# A nanobody against an Actinomycetes HTH cro/C1-type domain-containing protein

The target, an HTH cro/C1-type domain-containing protein from Actinomycetes: MQNNHINRRKAFGARLRALRTTAGLTQERLAERAGFDRSFYVEVEHGKHSLLLDRVFDLADALDVDIVELFSSPEHN

The starting nanobody (each chain is numbered sequentially): QVQLVESGGGLVQSGDSLRLSCTASGRILITFLNGWYRQAPGKRRELVADITPVGIKYYADSVKGRFTISRDNTKDTVYLQMNSLKPEDTAVYYCNATPIGSDTQYWGKGTQVTVSS

A model of the two together, with the target as the first chain:
Amino acid sequence: MQNNHINRRKAFGARLRALRTTAGLTQERLAERAGFDRSFYVEVEHGKHSLLLDRVFDLADALDVDIVELFSSPEHN
Amino acid sequence: QVQLVESGGGLVQSGDSLRLSCTASGRILITFLNGWYRQAPGKRRELVADITPVGIKYYADSVKGRFTISRDNTKDTVYLQMNSLKPEDTAVYYCNATPIGSDTQYWGKGTQVTVSS
Repeated sequence: MQNNHINRRKAFGARLRALRTTAGLTQERLAERAGFDRSFYVEVEHGKHSLLLDRVFDLADALDVDIVELFSSPEHN
Repeated sequence: QVQLVESGGGLVQSGDSLRLSCTASGRILITFLNGWYRQAPGKRRELVADITPVGIKYYADSVKGRFTISRDNTKDTVYLQMNSLKPEDTAVYYCNATPIGSDTQYWGKGTQVTVSS
């Protein structure tokens, strides 16, 4: 496993968590919306998995955001 | 200590409409994630629709375009408008309310919806 991908997945997981909490969703409910197993989804937020592209779109749809939001850094904070 | 009461279920014909209501004791629905689940005989309970405190709605693919979730905060009531009902919509429908940031979920006792062909 390449070390820079671990950091990329952790950054993605942190951004995903921020978007989810802003939307007012629990981990369980977002997993249900997106068709994820709940325990697997929790691991995704912790950067434990590399996702297929379709699964990333499923998350964006479940959050009702443009997919680019999952890869954006916060501008202020 | 939250009680949820569903109403509006019944027996209808294919193509009919029903409106389910879920009323909470106390004023808690404003800050909660509110949802409708259903469970048909021999099937797992599935999320049908939900609405977040900020108003972001979700619908299962099987009901998109036919069902509409809404919330009336002045009555602490969540609605599910079910149009163009099909026999496959036959199930017990449960209201769910989940506080933000909590693993606690509140469930109603369910209301039966039966759609005959």

All structures and binding effects described here are computed, and none has been measured.

## 1. I100V + G101S

The binder's Ile100 and Gly101, both in CDR3, have no lasting contact with the target. Mutating them is predicted to improve binding, and this candidate becomes the working design. Val100 and the binder's Thr52 now rest against target Gly24, while Ser101 remains unengaged. Closer packing around that loop glycine may explain the gain, though neither mutation is tested alone.

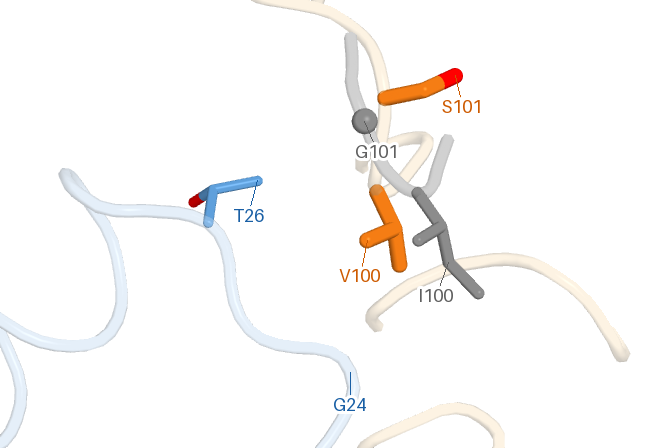
I100V + G101S near target Gly24 and Thr26, with old side chains gray, new ones orange and target residues blue. Dashes in these pictures mark polar contacts in a single prediction; the text counts only contacts that most of the models share.

## 2. V54W + Y58E

In CDR2, Val54 lies against target Ala23 and Tyr58 against target Arg33. The candidate is a much poorer predicted binder, with no reliable placement on the target. Tryptophan may be too bulky beside Ala23, and glutamate removes the ring that meets Arg33; either could be responsible.

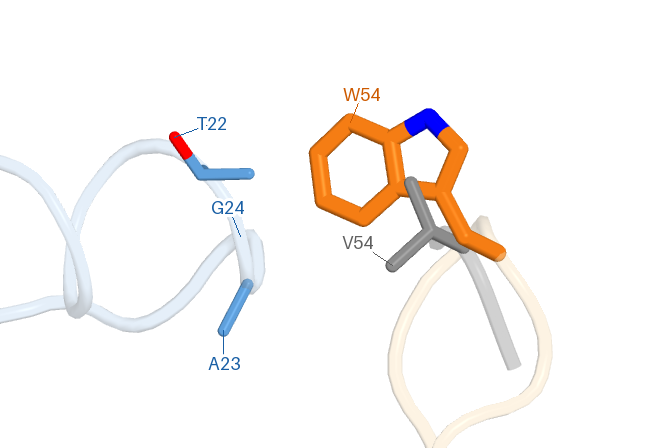
V54W, overlaid on the earlier pose, near target Thr22, Ala23 and Gly24.

## 3. D50T + P99N + S102D

Asp50 in CDR2 forms salt bridges with target Arg29 and Arg33, while Pro99 and Ser102 in CDR3 only graze target Thr26. The predicted effect is strongly negative, and no credible complex emerges. Losing the charge that pairs with the arginines is the likeliest cause, although the CDR3 mutations may contribute.

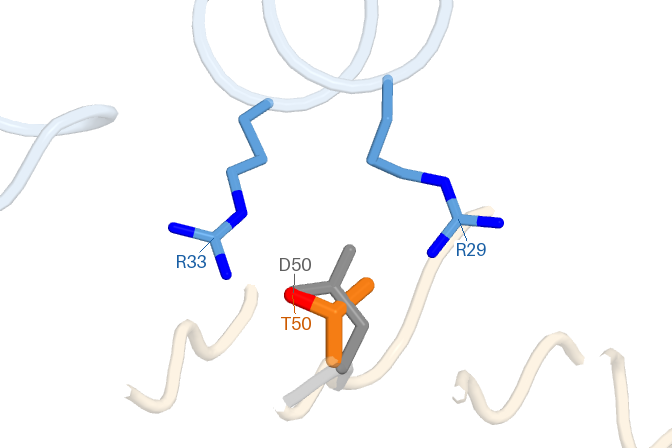
D50T, overlaid on the earlier pose, near target Arg29 and Arg33.

## 4. T52V + Y58W

Thr52 hydrogen-bonds to the backbone of target Ala23 and nestles against Ala23, Gly24 and Leu25; Tyr58 meets target Arg33. These mutations are predicted to impair binding. Trp58 keeps Arg33 and reaches target Ala62, but Val52, lacking a hydroxyl, retains only Leu25. The binder's Pro53, Val54 and Ile56 also lose their packing on target Ala23 and Gly24, suggesting that the hydrogen bond helps seat CDR2.

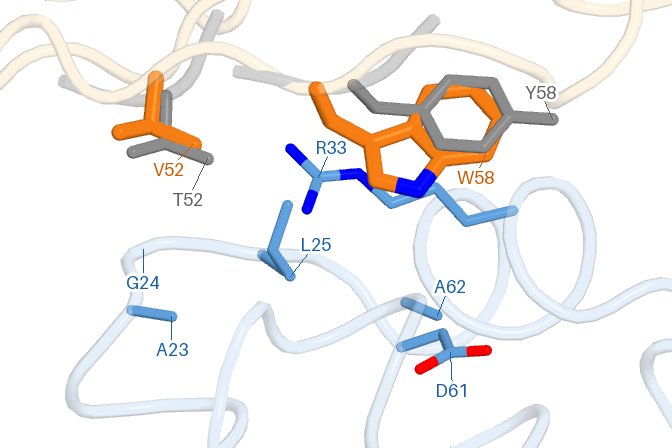
T52V + Y58W near target Ala23, Gly24, Leu25, Arg33 and Ala62.

## 5. P99D

Pro99 in CDR3 just brushes target Thr26. With aspartate here, the nanobody is a better predicted binder and becomes the working design. The contacts do not explain why: Asp99 has no stable partner, the binder's Thr52 leaves target Gly24, and its Asp103 approaches the like-charged target Glu28.

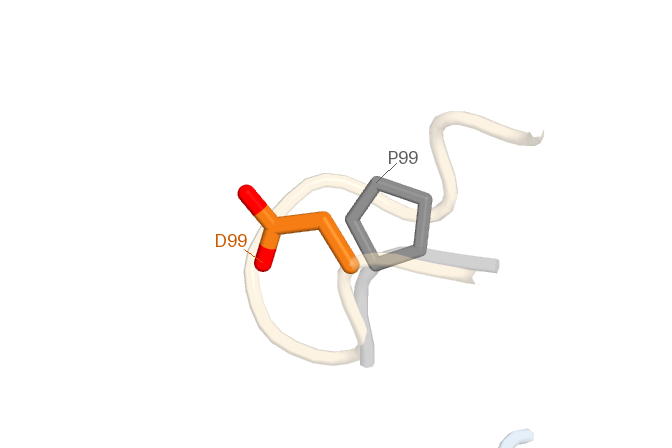
P99D, with no target residue close enough to be drawn.

## 6. T52I + I56K

Thr52 hydrogen-bonds to target Ala23 and touches Leu25. Ile56, also in CDR2, lies against target Ala23 and Asp64, and its backbone hydrogen-bonds to Arg33. The predicted effect is negative. Lys56 gains a salt bridge with Asp64, but both hydrogen bonds disappear, Ile52 only skims the target, and the binder's Pro53 and Val54 lose their packing. The new charge pair apparently cannot make up for a loosened CDR2.

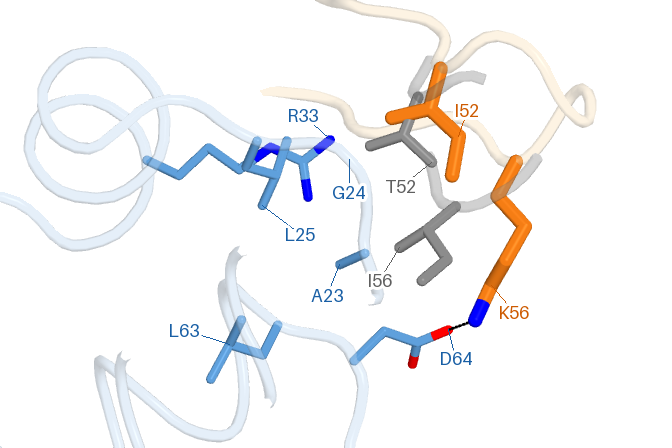
T52I + I56K near target Ala23, Gly24, Leu25, Arg33 and Asp64.

## 7. L33Q + D50Q + I56L

Leu33 in CDR1 sits against target Leu25 and Arg29. Asp50 pairs with target Arg29 and Arg33, and Ile56 contacts target Ala23, Arg33 and Asp64. The combination is predicted to impair binding severely, leaving the nanobody's position uncertain. Glutamine supplies neither leucine's nonpolar surface nor aspartate's charge, so several losses may add up.

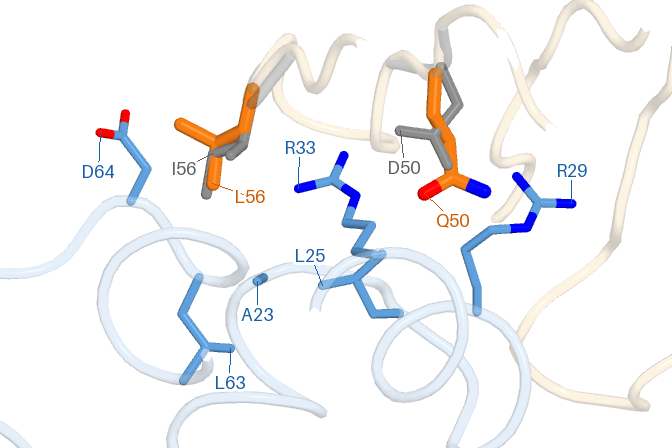
I56L + D50Q, overlaid on the earlier pose, near target Ala23, Arg29, Arg33 and Asp64.

## 8. Y58F

Tyr58 rests against target Arg33, and this mutation removes only its hydroxyl. The result is a far poorer predicted binder. Phe58 still rests against Arg33, so the contacts offer no explanation for the drop.

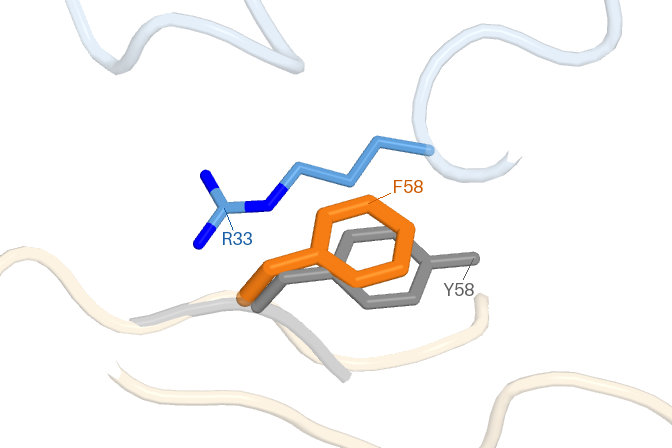
Y58F beside target Arg33.

## 9. I30S + T98V + D103E

Ile30 in CDR1 makes no persistent contact. In CDR3, Thr98 hydrogen-bonds to target Arg29, and Asp103 lies near target Glu28. The predicted effect is positive, and all three mutations enter the working design. Ser30 stays free, and Val98 gives up the hydrogen bond, only grazing target Thr26 and Arg29. The longer Glu103 settles against Thr26 and no longer crowds Glu28. Relieved repulsion is a plausible reason, but the individual effects are not separated.

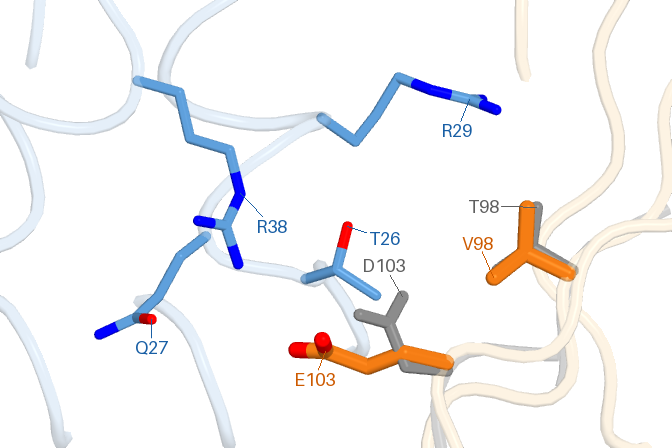
D103E + T98V near target Thr26, Gln27, Arg29 and Arg38.

## 10. L33V + P53I

Leu33 covers target Leu25 and Arg29, while Pro53 in CDR2 lies against target Gly24. This pair is predicted to impair binding greatly and yields no trustworthy complex. Both replacements are nonpolar, so shape may be the issue: valine has less reach than leucine, and isoleucine lacks proline's backbone constraint.

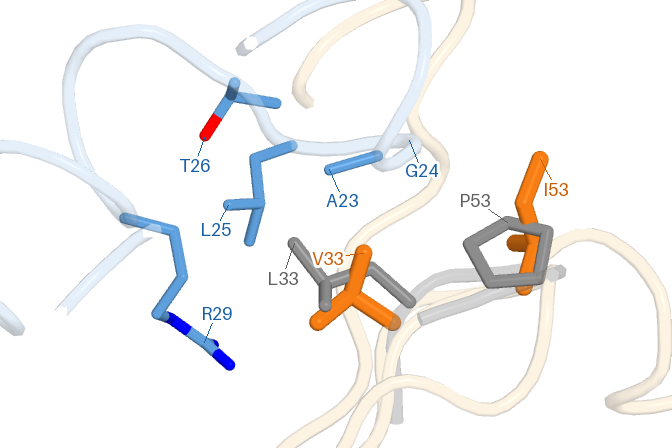
L33V + P53I near target Gly24, Leu25 and Arg29.

## 11. D50T + T52M + Y58D

The mutations fall on CDR2's salt bridges to target Arg29 and Arg33 (Asp50), its hydrogen bond to target Ala23 (Thr52) and its ring against Arg33 (Tyr58). The candidate is a much poorer predicted binder, without a dependable binding orientation. An acid at position 58 apparently cannot replace what is removed.

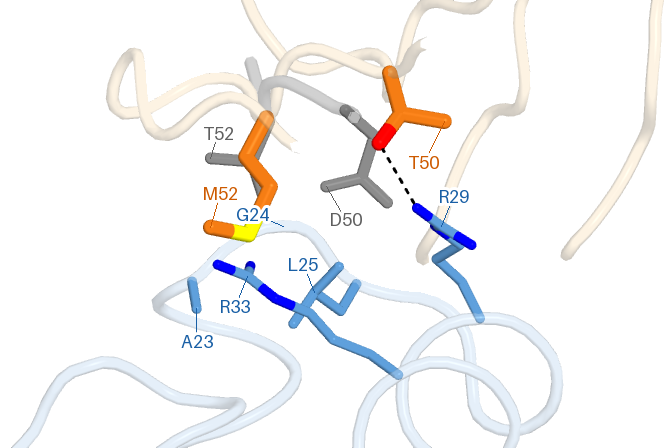
T52M + D50T near target Ala23, Leu25, Arg29 and Arg33.

## 12. Y58F

Tyr58 still lies against target Arg33, but the working design now carries I30S + T98V + D103E. This time predicted binding is essentially unchanged, and the tyrosine is kept. Phe58 maintains the Arg33 contact, while the binder's Glu103 leaves target Thr26. Set beside candidate 8, this suggests that the hydroxyl's value depends on the surrounding sequence, or that the prediction is unsteady here.

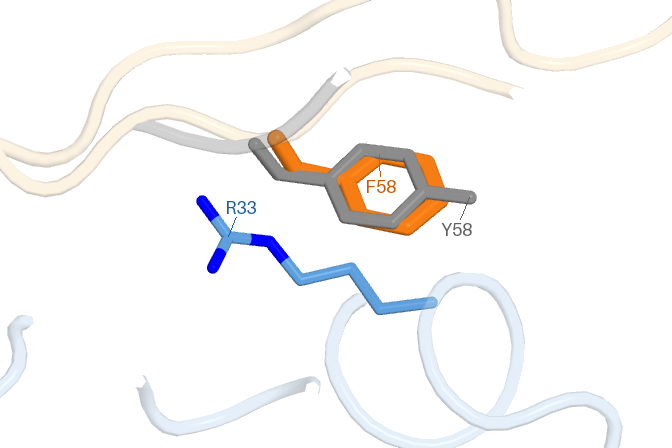
Y58F next to target Arg33.

## 13. Y58E

Glutamate replaces the Tyr58 ring that lies along target Arg33. The predicted effect is sharply negative, with no convincing docked structure. Although an acid might seem a natural partner for arginine, this single mutation suggests that Arg33 is better served here by a broad packing surface. The target's nearby Asp61 and Asp64 might also repel it.

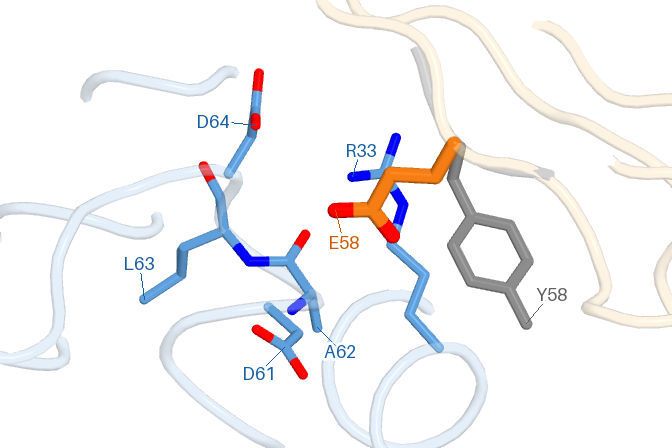
Y58E, overlaid on the earlier pose, near target Arg33, Asp61 and Asp64.

## 14. V54L + Y58Q

Val54 touches target Ala23, and Tyr58 touches target Arg33. Changing both makes a far poorer predicted binder that cannot be placed reliably. Glutamine is uncharged, so repulsion at position 58 cannot be the cause here. Loss of the ring, a poor fit of the larger leucine, or both could be.

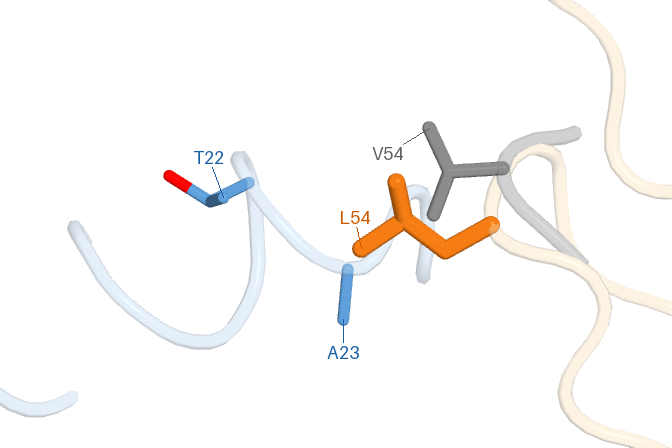
V54L near target Thr22 and Ala23.

## 15. P53N + Y58M

Pro53 sits against target Gly24, and Tyr58 against target Arg33. The mutations are predicted to impair binding. Met58 preserves the Arg33 contact, but Asn53 only brushes target Ala23 and Gly24, and the binder's Val100 takes over from Glu103 at target Thr26. Methionine may partly stand in for the ring, while asparagine seems to fit less snugly than proline.

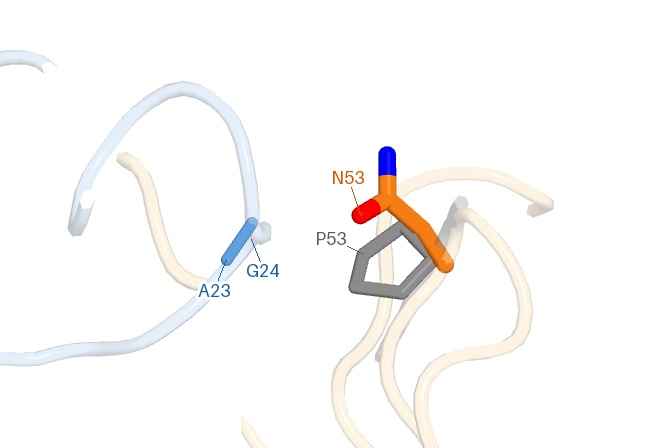
P53N near target Ala23 and Gly24.

## 16. P53Y + K57V + Y58E

In CDR2, Pro53 contacts target Gly24, Lys57 grazes target Arg33, and Tyr58 lies against that same arginine. The predicted effect is heavily negative, and no well-defined complex results. Y58E alone does comparable damage in candidate 13, so little can be inferred about the other mutations.

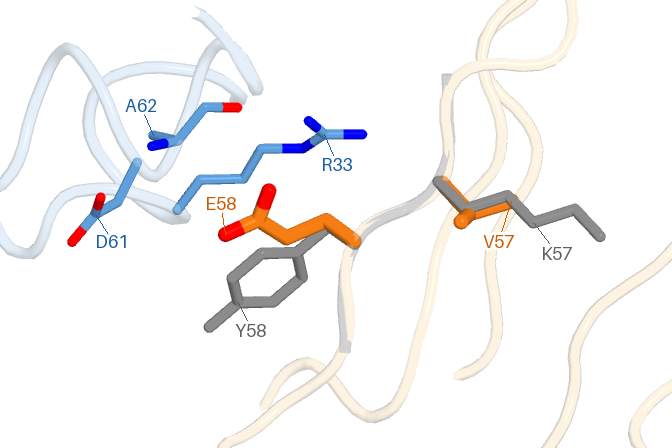
Y58E + K57V, overlaid on the earlier pose, near target Arg33, Asp61 and Ala62.

## The resulting design

Candidate 9 is the best overall, carrying I30S + T98V + P99D + I100V + G101S + D103E. It is a far better predicted binder than the starting nanobody, and its modelled interface is moderately confident.

Its sequence: QVQLVESGGGLVQSGDSLRLSCTASGRILSTFLNGWYRQAPGKRRELVADITPVGIKYYADSVKGRFTISRDNTKDTVYLQMNSLKPEDTAVYYCNAVDVSSETQYWGKGTQVTVSS

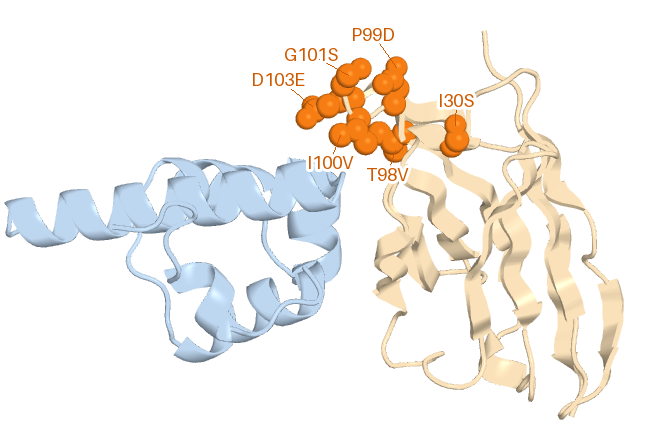
The final complex, with the target pale blue, the binder pale orange and the side chains that differ from the start as orange spheres.

## What the predictions favor

At the target's helical Arg29 and Arg33, the predictions favor an acid flanked by packing side chains. The binder's Asp50 pairs with both arginines, Leu33 covers Arg29 and Leu25, and an aromatic ring at 58, most dependably tyrosine, lies against Arg33. The binder's Tyr37, Asn96 and Gln105, never varied, add hydrogen bonds across target Glu28, Arg29 and Glu32.

At target Ala23, Gly24 and Leu25, they favor a close fit: Thr52's hydroxyl for the exposed backbone, with nonpolar Pro53, Val54 and Ile56 around it. Every improving candidate alters CDR3, where Val100 ends up against target Gly24 and Glu103 against target Thr26.

The predictions argue against glutamate at binder position 58. They also disfavor neutralizing Asp50, removing Thr52's hydroxyl, replacing Leu33 or Pro53, and enlarging Val54, although those changes appear only in combinations.